The target is a TMCO4 family protein from Aliarcobacter, or possibly one domain of it.

Target sequence: MINRDKKIYLYAHSLGTNLVKNSLLELANKNISVEKVHLFGGATSTAGTYEWKNASETVKYGIHNFYSQKDSVLKYLYKTFELGDTPIGLSPISSNCRNIKNYDVSSIVNGHFEYKENLSKILKII

The site combines a strand running through Tyr9, Tyr11 and His13 with a neighbouring helix bearing Leu19, Val20 and Leu27. The starting design, a 72-residue minibinder, pairs its second strand with the target's strand and lays its own helix against the target's helix.

Starting sequence: EEEEEYVIEFSASVEIPVGSGGRRRRFRISFWVIAIVEDEDEEAVAALLRLLILFTSDDADKNVTYFKRRRR

Predicted structure:
Amino acid sequence: MINRDKKIYLYAHSLGTNLVKNSLLELANKNISVEKVHLFGGATSTAGTYEWKNASETVKYGIHNFYSQKDSVLKYLYKTFELGDTPIGLSPISSNCRNIKNYDVSSIVNGHFEYKENLSKILKII
Amino acid sequence: EEEEEYVIEFSASVEIPVGSGGRRRRFRISFWVIAIVEDEDEEAVAALLRLLILFTSDDADKNVTYFKRRRR
Repeated sequence: MINRDKKIYLYAHSLGTNLVKNSLLELANKNISVEKVHLFGGATSTAGTYEWKNASETVKYGIHNFYSQKDSVLKYLYKTFELGDTPIGLSPISSNCRNIKNYDVSSIVNGHFEYKENLSKILKII
Repeated sequence: EEEEEYVIEFSASVEIPVGSGGRRRRFRISFWVIAIVEDEDEEAVAALLRLLILFTSDDADKNVTYFKRRRR
């Protein structure tokens, strides 16, 4: 009955996805929910499937991850820093999380810094 | 309509090893977080924004820029 609050929508790009993931994990401990989360070109590891699952549990309508295989900045960053690790901006978050949806936007986004200018087009995919 | 939009834009210097000689190349990476809040729950928003800033890495914090946009 009561919906007095908590319509928070989050949109995070690049390293901002690390901040959002960690914040969601803390908000879950406080029983604070978020309405919907959108991740774009995230510079956060796809590893840690339990952490992604736990983060998603506080997001009412799910985490929506948009990635592009044309993101050359992420490719170089992760090739030199994280042996064998893949960022969520280049590939899907693990599919064992039902409250997480992944969208390949390679046809729209050709680079790491092209998400903000294409937000309207990208969000229509949902 | 009582929507509030919070835009937080960050800039960080990231050093990446290049070559085999221990050389490092510095790159500047911009990133952002946008929060849209449909209610007057300022306490929840303040807590979220504080957590977002708290989890910024020390090296990234040197170029962090934060601002709040007014509602439409």

All structures and binding effects here are computed, and experiments might disagree. Each variant carries two replacements in the template, the best binder so far.

## Variant 1

Ser20Pro alters a binder loop and Ala47Leu the binder's helix; neither original residue has a steady target contact. Predicted binding is improved, and this variant becomes the template. Leu47 reaches the target's Leu27, while Pro20 stays uninvolved. The added hydrophobic contact is a plausible cause, though proline may also stiffen the loop.

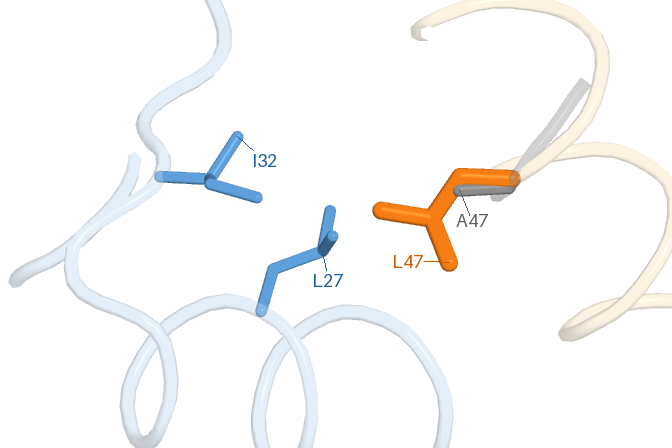
Ala47Leu beside the target's Leu27 and Ile32, with the old side chain gray, the new one orange and target residues blue. Only one of the repeated predictions is pictured each time, with dashes for its possible hydrogen bonds; the description keeps to bonds found in a majority of the models.

## Variant 2

Asp39Asn changes a loop residue that grazes the target's Lys7, and Lys62Val a third-strand residue without steady contact. The pair improves predicted binding and is carried forward. Asn39 hydrogen-bonds to the backbone of the target's Asp5, and the binder's Leu47 gains contact with Lys30. A neutral amide may suit this acidic neighbour better, although Val62, still off the interface, could contribute.

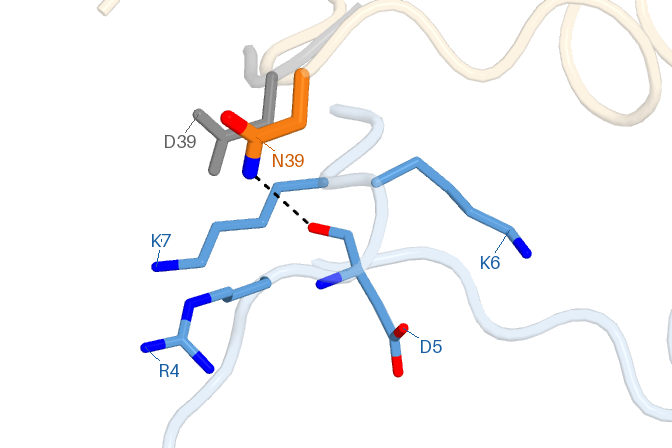
Asp39Asn with the target's Arg4, Asp5, Lys6 and Lys7.

## Variant 3

Ala35Lys replaces a second-strand residue that brushes the target's Tyr9 and Leu10, while Leu47Trp replaces one resting on Leu27 and Lys30. Predicted binding is greatly reduced, so the template stands. The model cannot place the binder reliably. Either larger side chain might crowd the interface, but no contacts are available to tell.

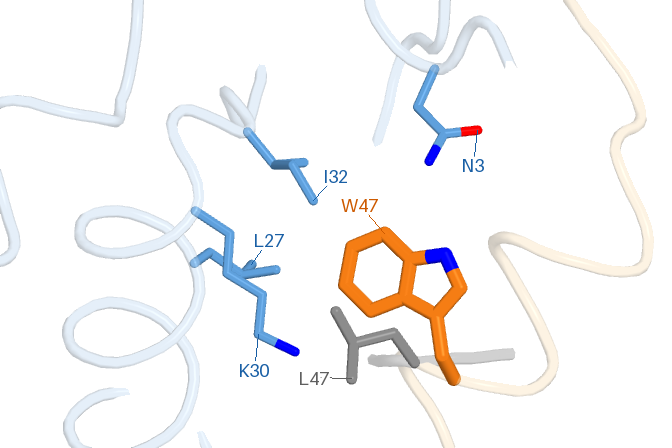
Leu47Trp with the target's Asn3, Leu27, Lys30 and Ile32.

## Variant 4

Phe31Arg removes a strand ring covering the target's His13 through Gly16. Leu48Tyr changes a helix residue touching the target's Leu10. The result is a large reduction in predicted binding, and both are discarded. No dependable complex emerges. Arginine may be a poor substitute on this largely uncharged patch, but tyrosine could share the blame.

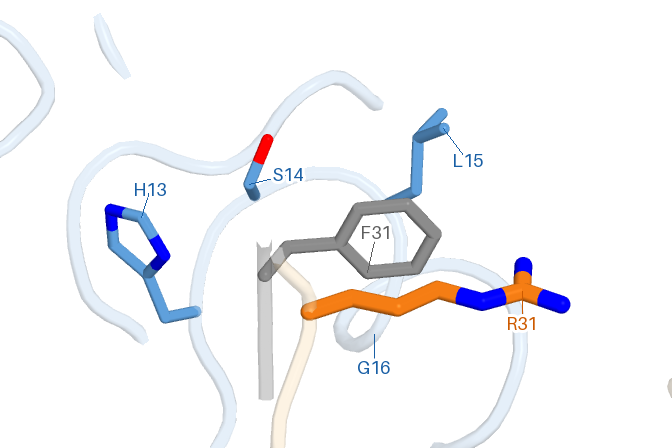
Phe31Arg with the target's His13, Ser14, Leu15 and Gly16.

## Variant 5

Leu48Tyr returns with Glu38His, in a loop where glutamate lies against the target's Lys7 and Tyr9 and forms a backbone hydrogen bond with Lys7. Predicted binding is reduced, and the template is kept. His38 preserves those contacts, but Tyr48 loses Leu10 and three other residues of the binder's helix each lose a contact. The ring probably fits poorly between helix and target. Because a complex still forms, Arg31 likely contributed to the previous, larger loss.

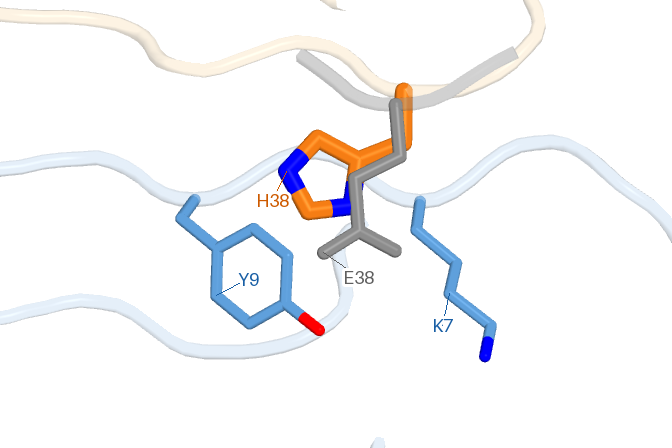
Glu38His with the target's Lys7 and Tyr9.

## Variant 6

Asp41Lys reverses a loop charge paired with the target's Lys6. Leu51Glu changes a helix residue lying across the target's Ser23, Glu26 and Leu27. Predicted binding is sharply reduced, and neither is retained. The salt bridge disappears, and Glu51 touches only the negatively charged Glu26. Both replacements bring like charges together, so repulsion could act at either place.

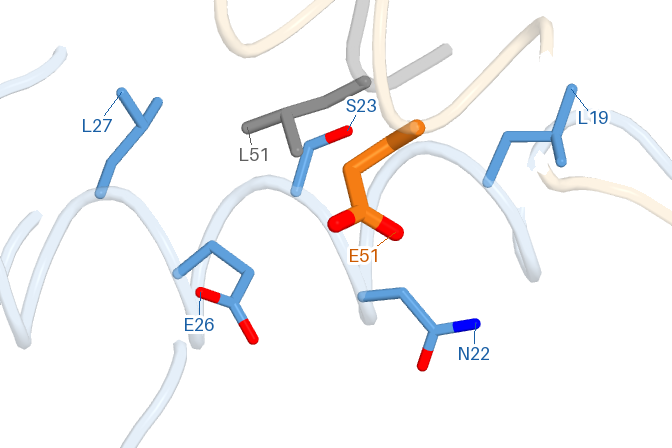
Leu51Glu with the target's Leu19, Asn22, Ser23, Glu26 and Leu27.

## Variant 7

Val37Ala shortens a strand residue touching the target's Ile8, and Leu52Glu replaces a helix residue seated on Leu19 and Val20. This combination greatly reduces predicted binding and is dropped. The binder shifts, Ala37 makes only glancing contact, and Glu52 has no steady partner. A new salt bridge from the binder's Glu43 to the target's Lys6 apparently cannot offset the lost hydrophobic packing.

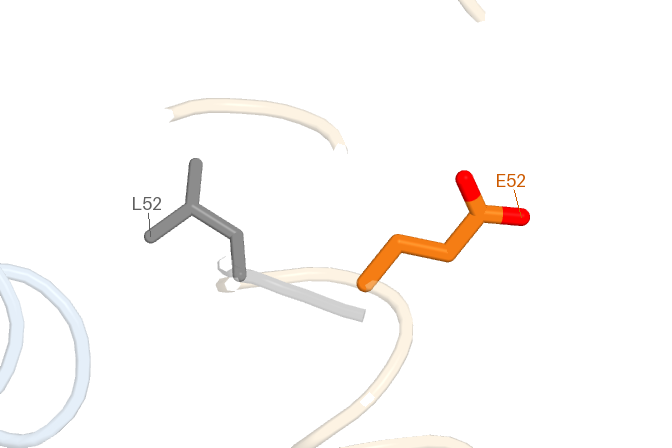
Leu52Glu, with the old binder overlaid on the new pose and no target residue near enough to draw.

## Variant 8

Glu38Ser shortens the side chain beside the target's Lys7 and Tyr9, while Leu47Pro replaces the one on Leu27 and Lys30. Again predicted binding is much reduced, leaving the template in place. Ser38 keeps only its backbone hydrogen bond, and Pro47 loses both partners. Proline, lacking a backbone hydrogen to donate, may also distort the binder's helix.

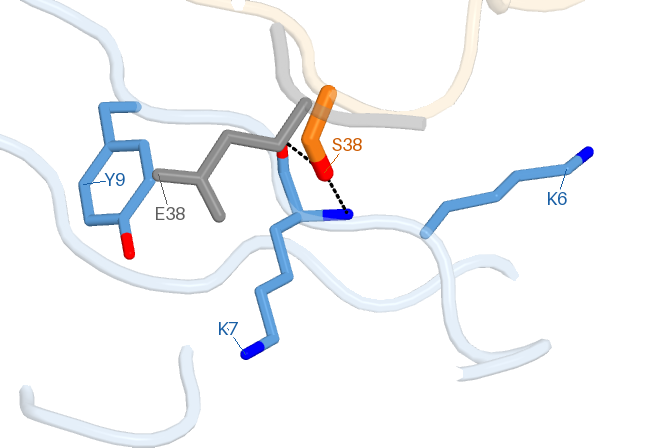
Glu38Ser with the target's Lys6, Lys7 and Tyr9.

## Variant 9

Phe31Tyr adds a hydroxyl to the ring over the target's His13 through Gly16, and Leu52Lys puts a charge at the position facing Leu19 and Val20. A steep reduction in predicted binding rules out the pair. Tyr31 keeps most of the ring's contacts, whereas Lys52 holds neither partner. The loss of leucine's hydrophobic fit is the likelier cause.

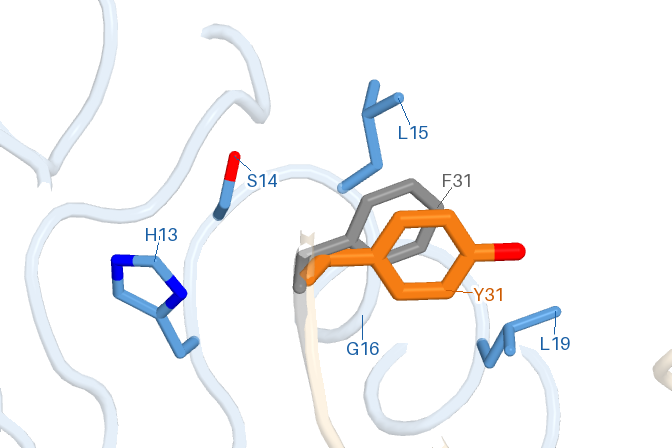
Phe31Tyr with the target's His13 through Gly16 and Leu19.

## Variant 10

Phe31Tyr now accompanies Ala44Asp, at a helix position touching the target's Lys6. Predicted binding is improved, and both enter the template. Asp44 forms a salt bridge with Lys6 and touches the target's Ile32, while Tyr31 covers Leu15 and Gly16. The charge pair is a likely benefit, though it is not tested alone. Tyrosine is evidently tolerated, strengthening the case against Lys52.

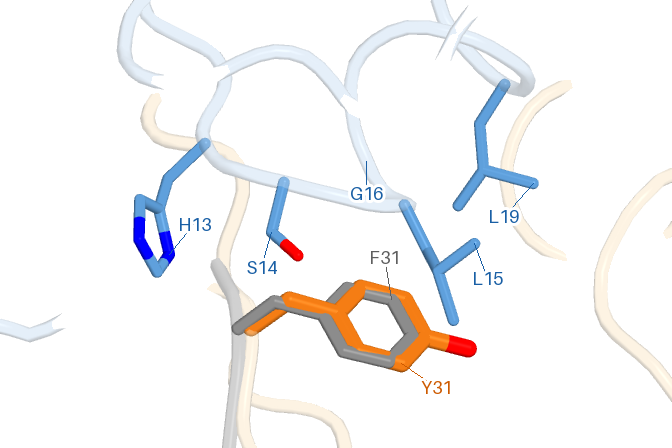
Phe31Tyr beside the target's His13, Ser14, Leu15, Gly16 and Leu19.

## Variant 11

Ile36Val trims a strand residue that touches the target's Tyr9 and Tyr11 and pairs with the Tyr9 backbone. Leu52Lys again alters the position facing Leu19 and Val20. Predicted binding is greatly reduced, so the template stays. Val36 preserves its contacts, but Lys52 merely skims Leu19, again suggesting that charge suits this hydrophobic patch poorly.

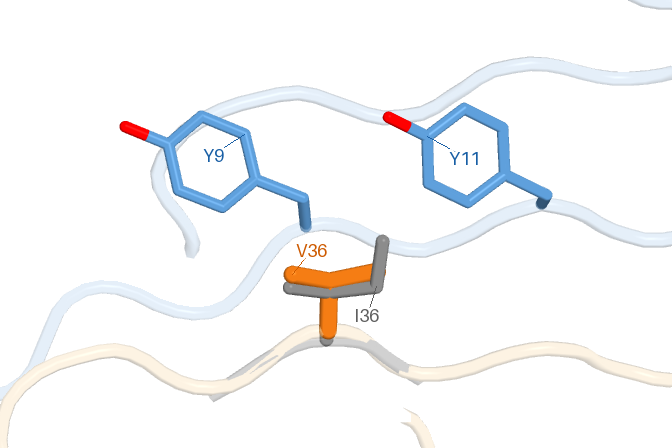
Ile36Val with the target's Tyr9 and Tyr11.

## Variant 12

Ile36Val, at the same tyrosine contact, is combined with Leu52Tyr, opposite the target's Leu19 and Val20. The variant is set aside, its predicted binding heavily reduced. Val36 loses Tyr11, and Tyr52 finds no steady contact. Since tyrosine is uncharged, position 52 probably depends on leucine's size and shape as well as its nonpolar character.

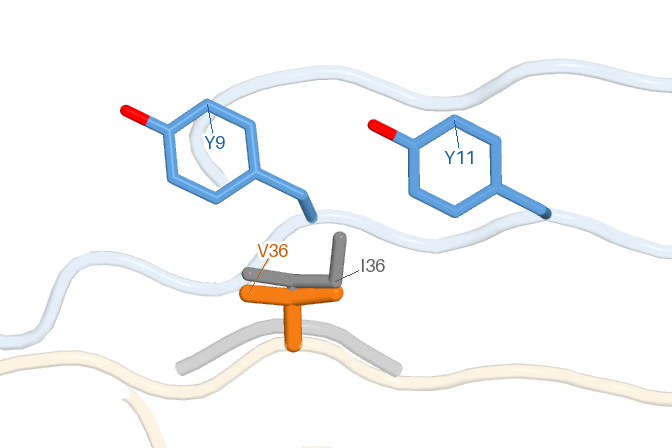
Ile36Val beside the target's Tyr9 and Tyr11.

## Variant 13

Trp32Ser removes a strand side chain contacting the target's Tyr11, Ala12, His13, Phe40, Lys116 and Leu119. Thr56Ile changes a loop residue at the fringe of Leu19. Predicted binding is greatly reduced, and neither is adopted. The binder's placement becomes uncertain. Serine cannot fill the space of an indole ring, making it the main suspect.

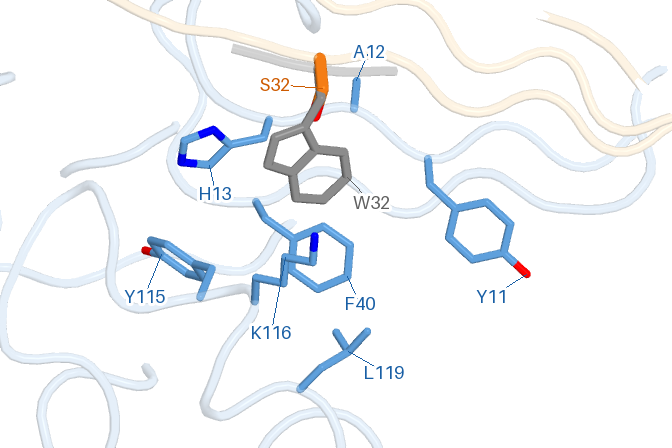
Trp32Ser with the target's Tyr11, Ala12, His13, Phe40, Tyr115, Lys116 and Leu119.

## Variant 14

Asn39Arg replaces the hydrogen-bond partner of the target's Asp5, and Leu51Met the residue across Ser23, Glu26 and Leu27. Together they reduce predicted binding, and the template holds. Arg39 touches Asp5 without a hydrogen bond or salt bridge, and Met51 loses Ser23. Both longer, more flexible side chains seem to fit less precisely.

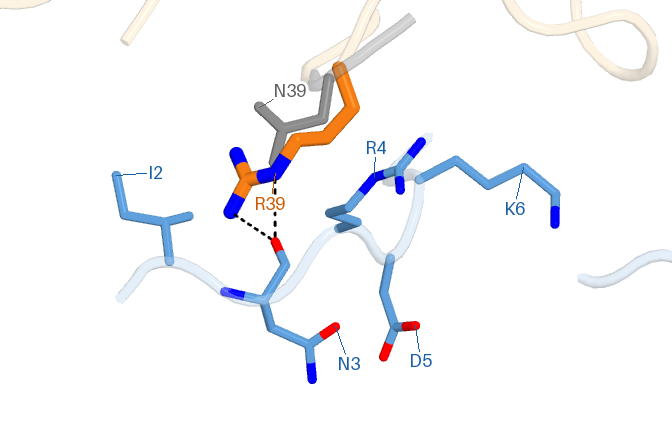
Asn39Arg with the target's Ile2 through Lys6.

## Variant 15

Glu38Asp shortens the residue against the target's Tyr9. Phe55Leu removes a helix ring spanning the target's Leu19, Asn22, Ser23 and Glu26. Predicted binding is reduced, so both are left behind. Asp38 keeps only its backbone bond to Lys7, and Leu55 reaches only Asn22. Charge and hydrophobic character are conserved, which points to lost reach.

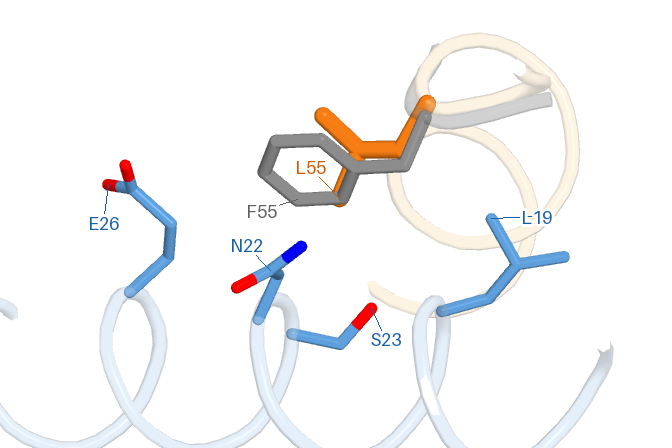
Phe55Leu with the target's Leu19, Asn22, Ser23 and Glu26.

## Variant 16

Ser11Asn changes a first-strand residue without steady contact, and Ser30Pro a second-strand residue just reaching the target's His13 and Phe113. With predicted binding improved, this becomes the template. Pro30 settles against Phe113, and Asn11 grazes the target's Lys116. Proline's ring may pack favourably on the aromatic one, although the binder's Glu9 loses its salt bridge to Lys116 and the gain cannot be assigned to one replacement.

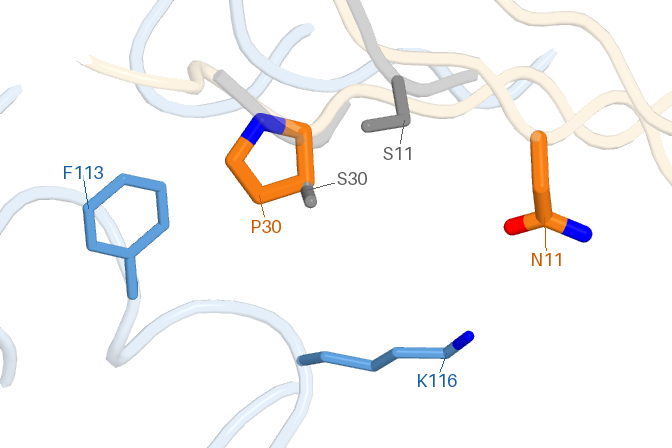
Ser30Pro and Ser11Asn with the target's Phe113 and Lys116.

## Variant 17

Val18Leu enlarges a first-strand residue on the target's Tyr76, while Trp32Phe shrinks the ring contacting Tyr11, Ala12, His13, Phe40 and Lys116. Predicted binding is reduced, and the template is retained. Leu18 hardly reaches Tyr76, and Phe32 keeps only His13 and Lys116. A single ring probably underfills the space.

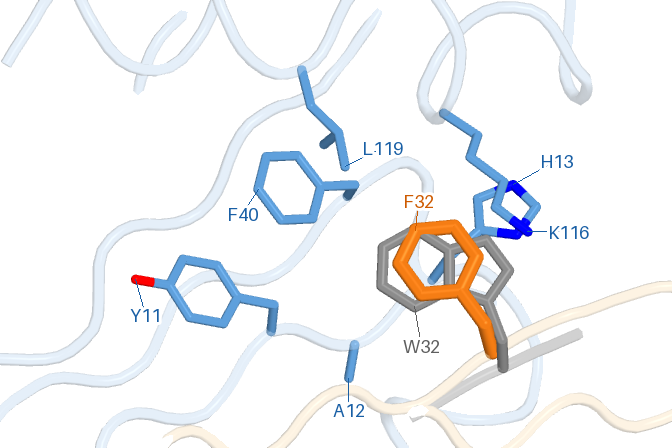
Trp32Phe with the target's Tyr11, Ala12, His13, Phe40, Lys116 and Leu119.

## Variant 18

Val18Leu, at the target's Tyr76, is paired with Tyr31Phe, over Ser14, Leu15 and Gly16. This pair reduces predicted binding and is not kept. Both residues keep their partners, so their contacts do not explain the loss. The binder's Arg50 does approach the target's Lys30, possibly adding repulsion.

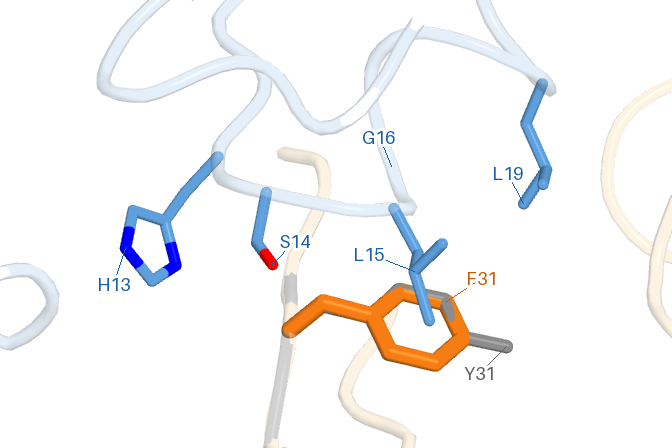
Tyr31Phe with the target's His13 through Gly16 and Leu19.

## What the target favours

Variant 16 is the best overall, with a confidently modelled interface and predicted binding greatly improved over the start. It carries Ser11Asn, Ser20Pro, Ser30Pro, Phe31Tyr, Asp39Asn, Ala44Asp, Ala47Leu and Lys62Val.

Final sequence: EEEEEYVIEFNASVEIPVGPGGRRRRFRIPYWVIAIVENEDEEDVALLLRLLILFTSDDADVNVTYFKRRRR

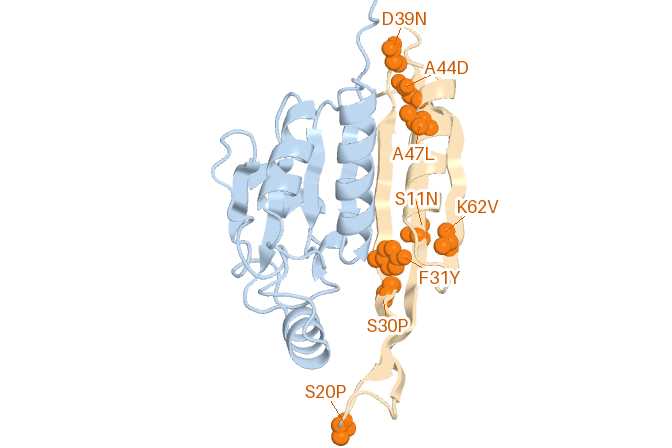
The final complex, with the target pale blue, the binder pale orange and side chains that differ from the start as orange spheres.

Because replacements come in pairs, single-position preferences remain inferences. The predictions favour a binder strand whose backbone pairs with the target's through positions 32, 34, 36 and 38, with proline at 30, an aromatic ring at 31, tryptophan at 32 and a side chain at 38 long enough to reach the target's Tyr9. On the binder's helix they favour leucines at 47, 48, 51 and 52 and phenylalanine at 55. At the polar end, they favour asparagine at 39 for the target's Asp5 backbone and aspartates at 41 and 44 for its Lys6.

They disfavour charge or tyrosine at binder position 52, bulky rings at 47 and 48, proline within the helix, smaller side chains at 32 and 55, and like charges facing the target's Lys6 or Glu26.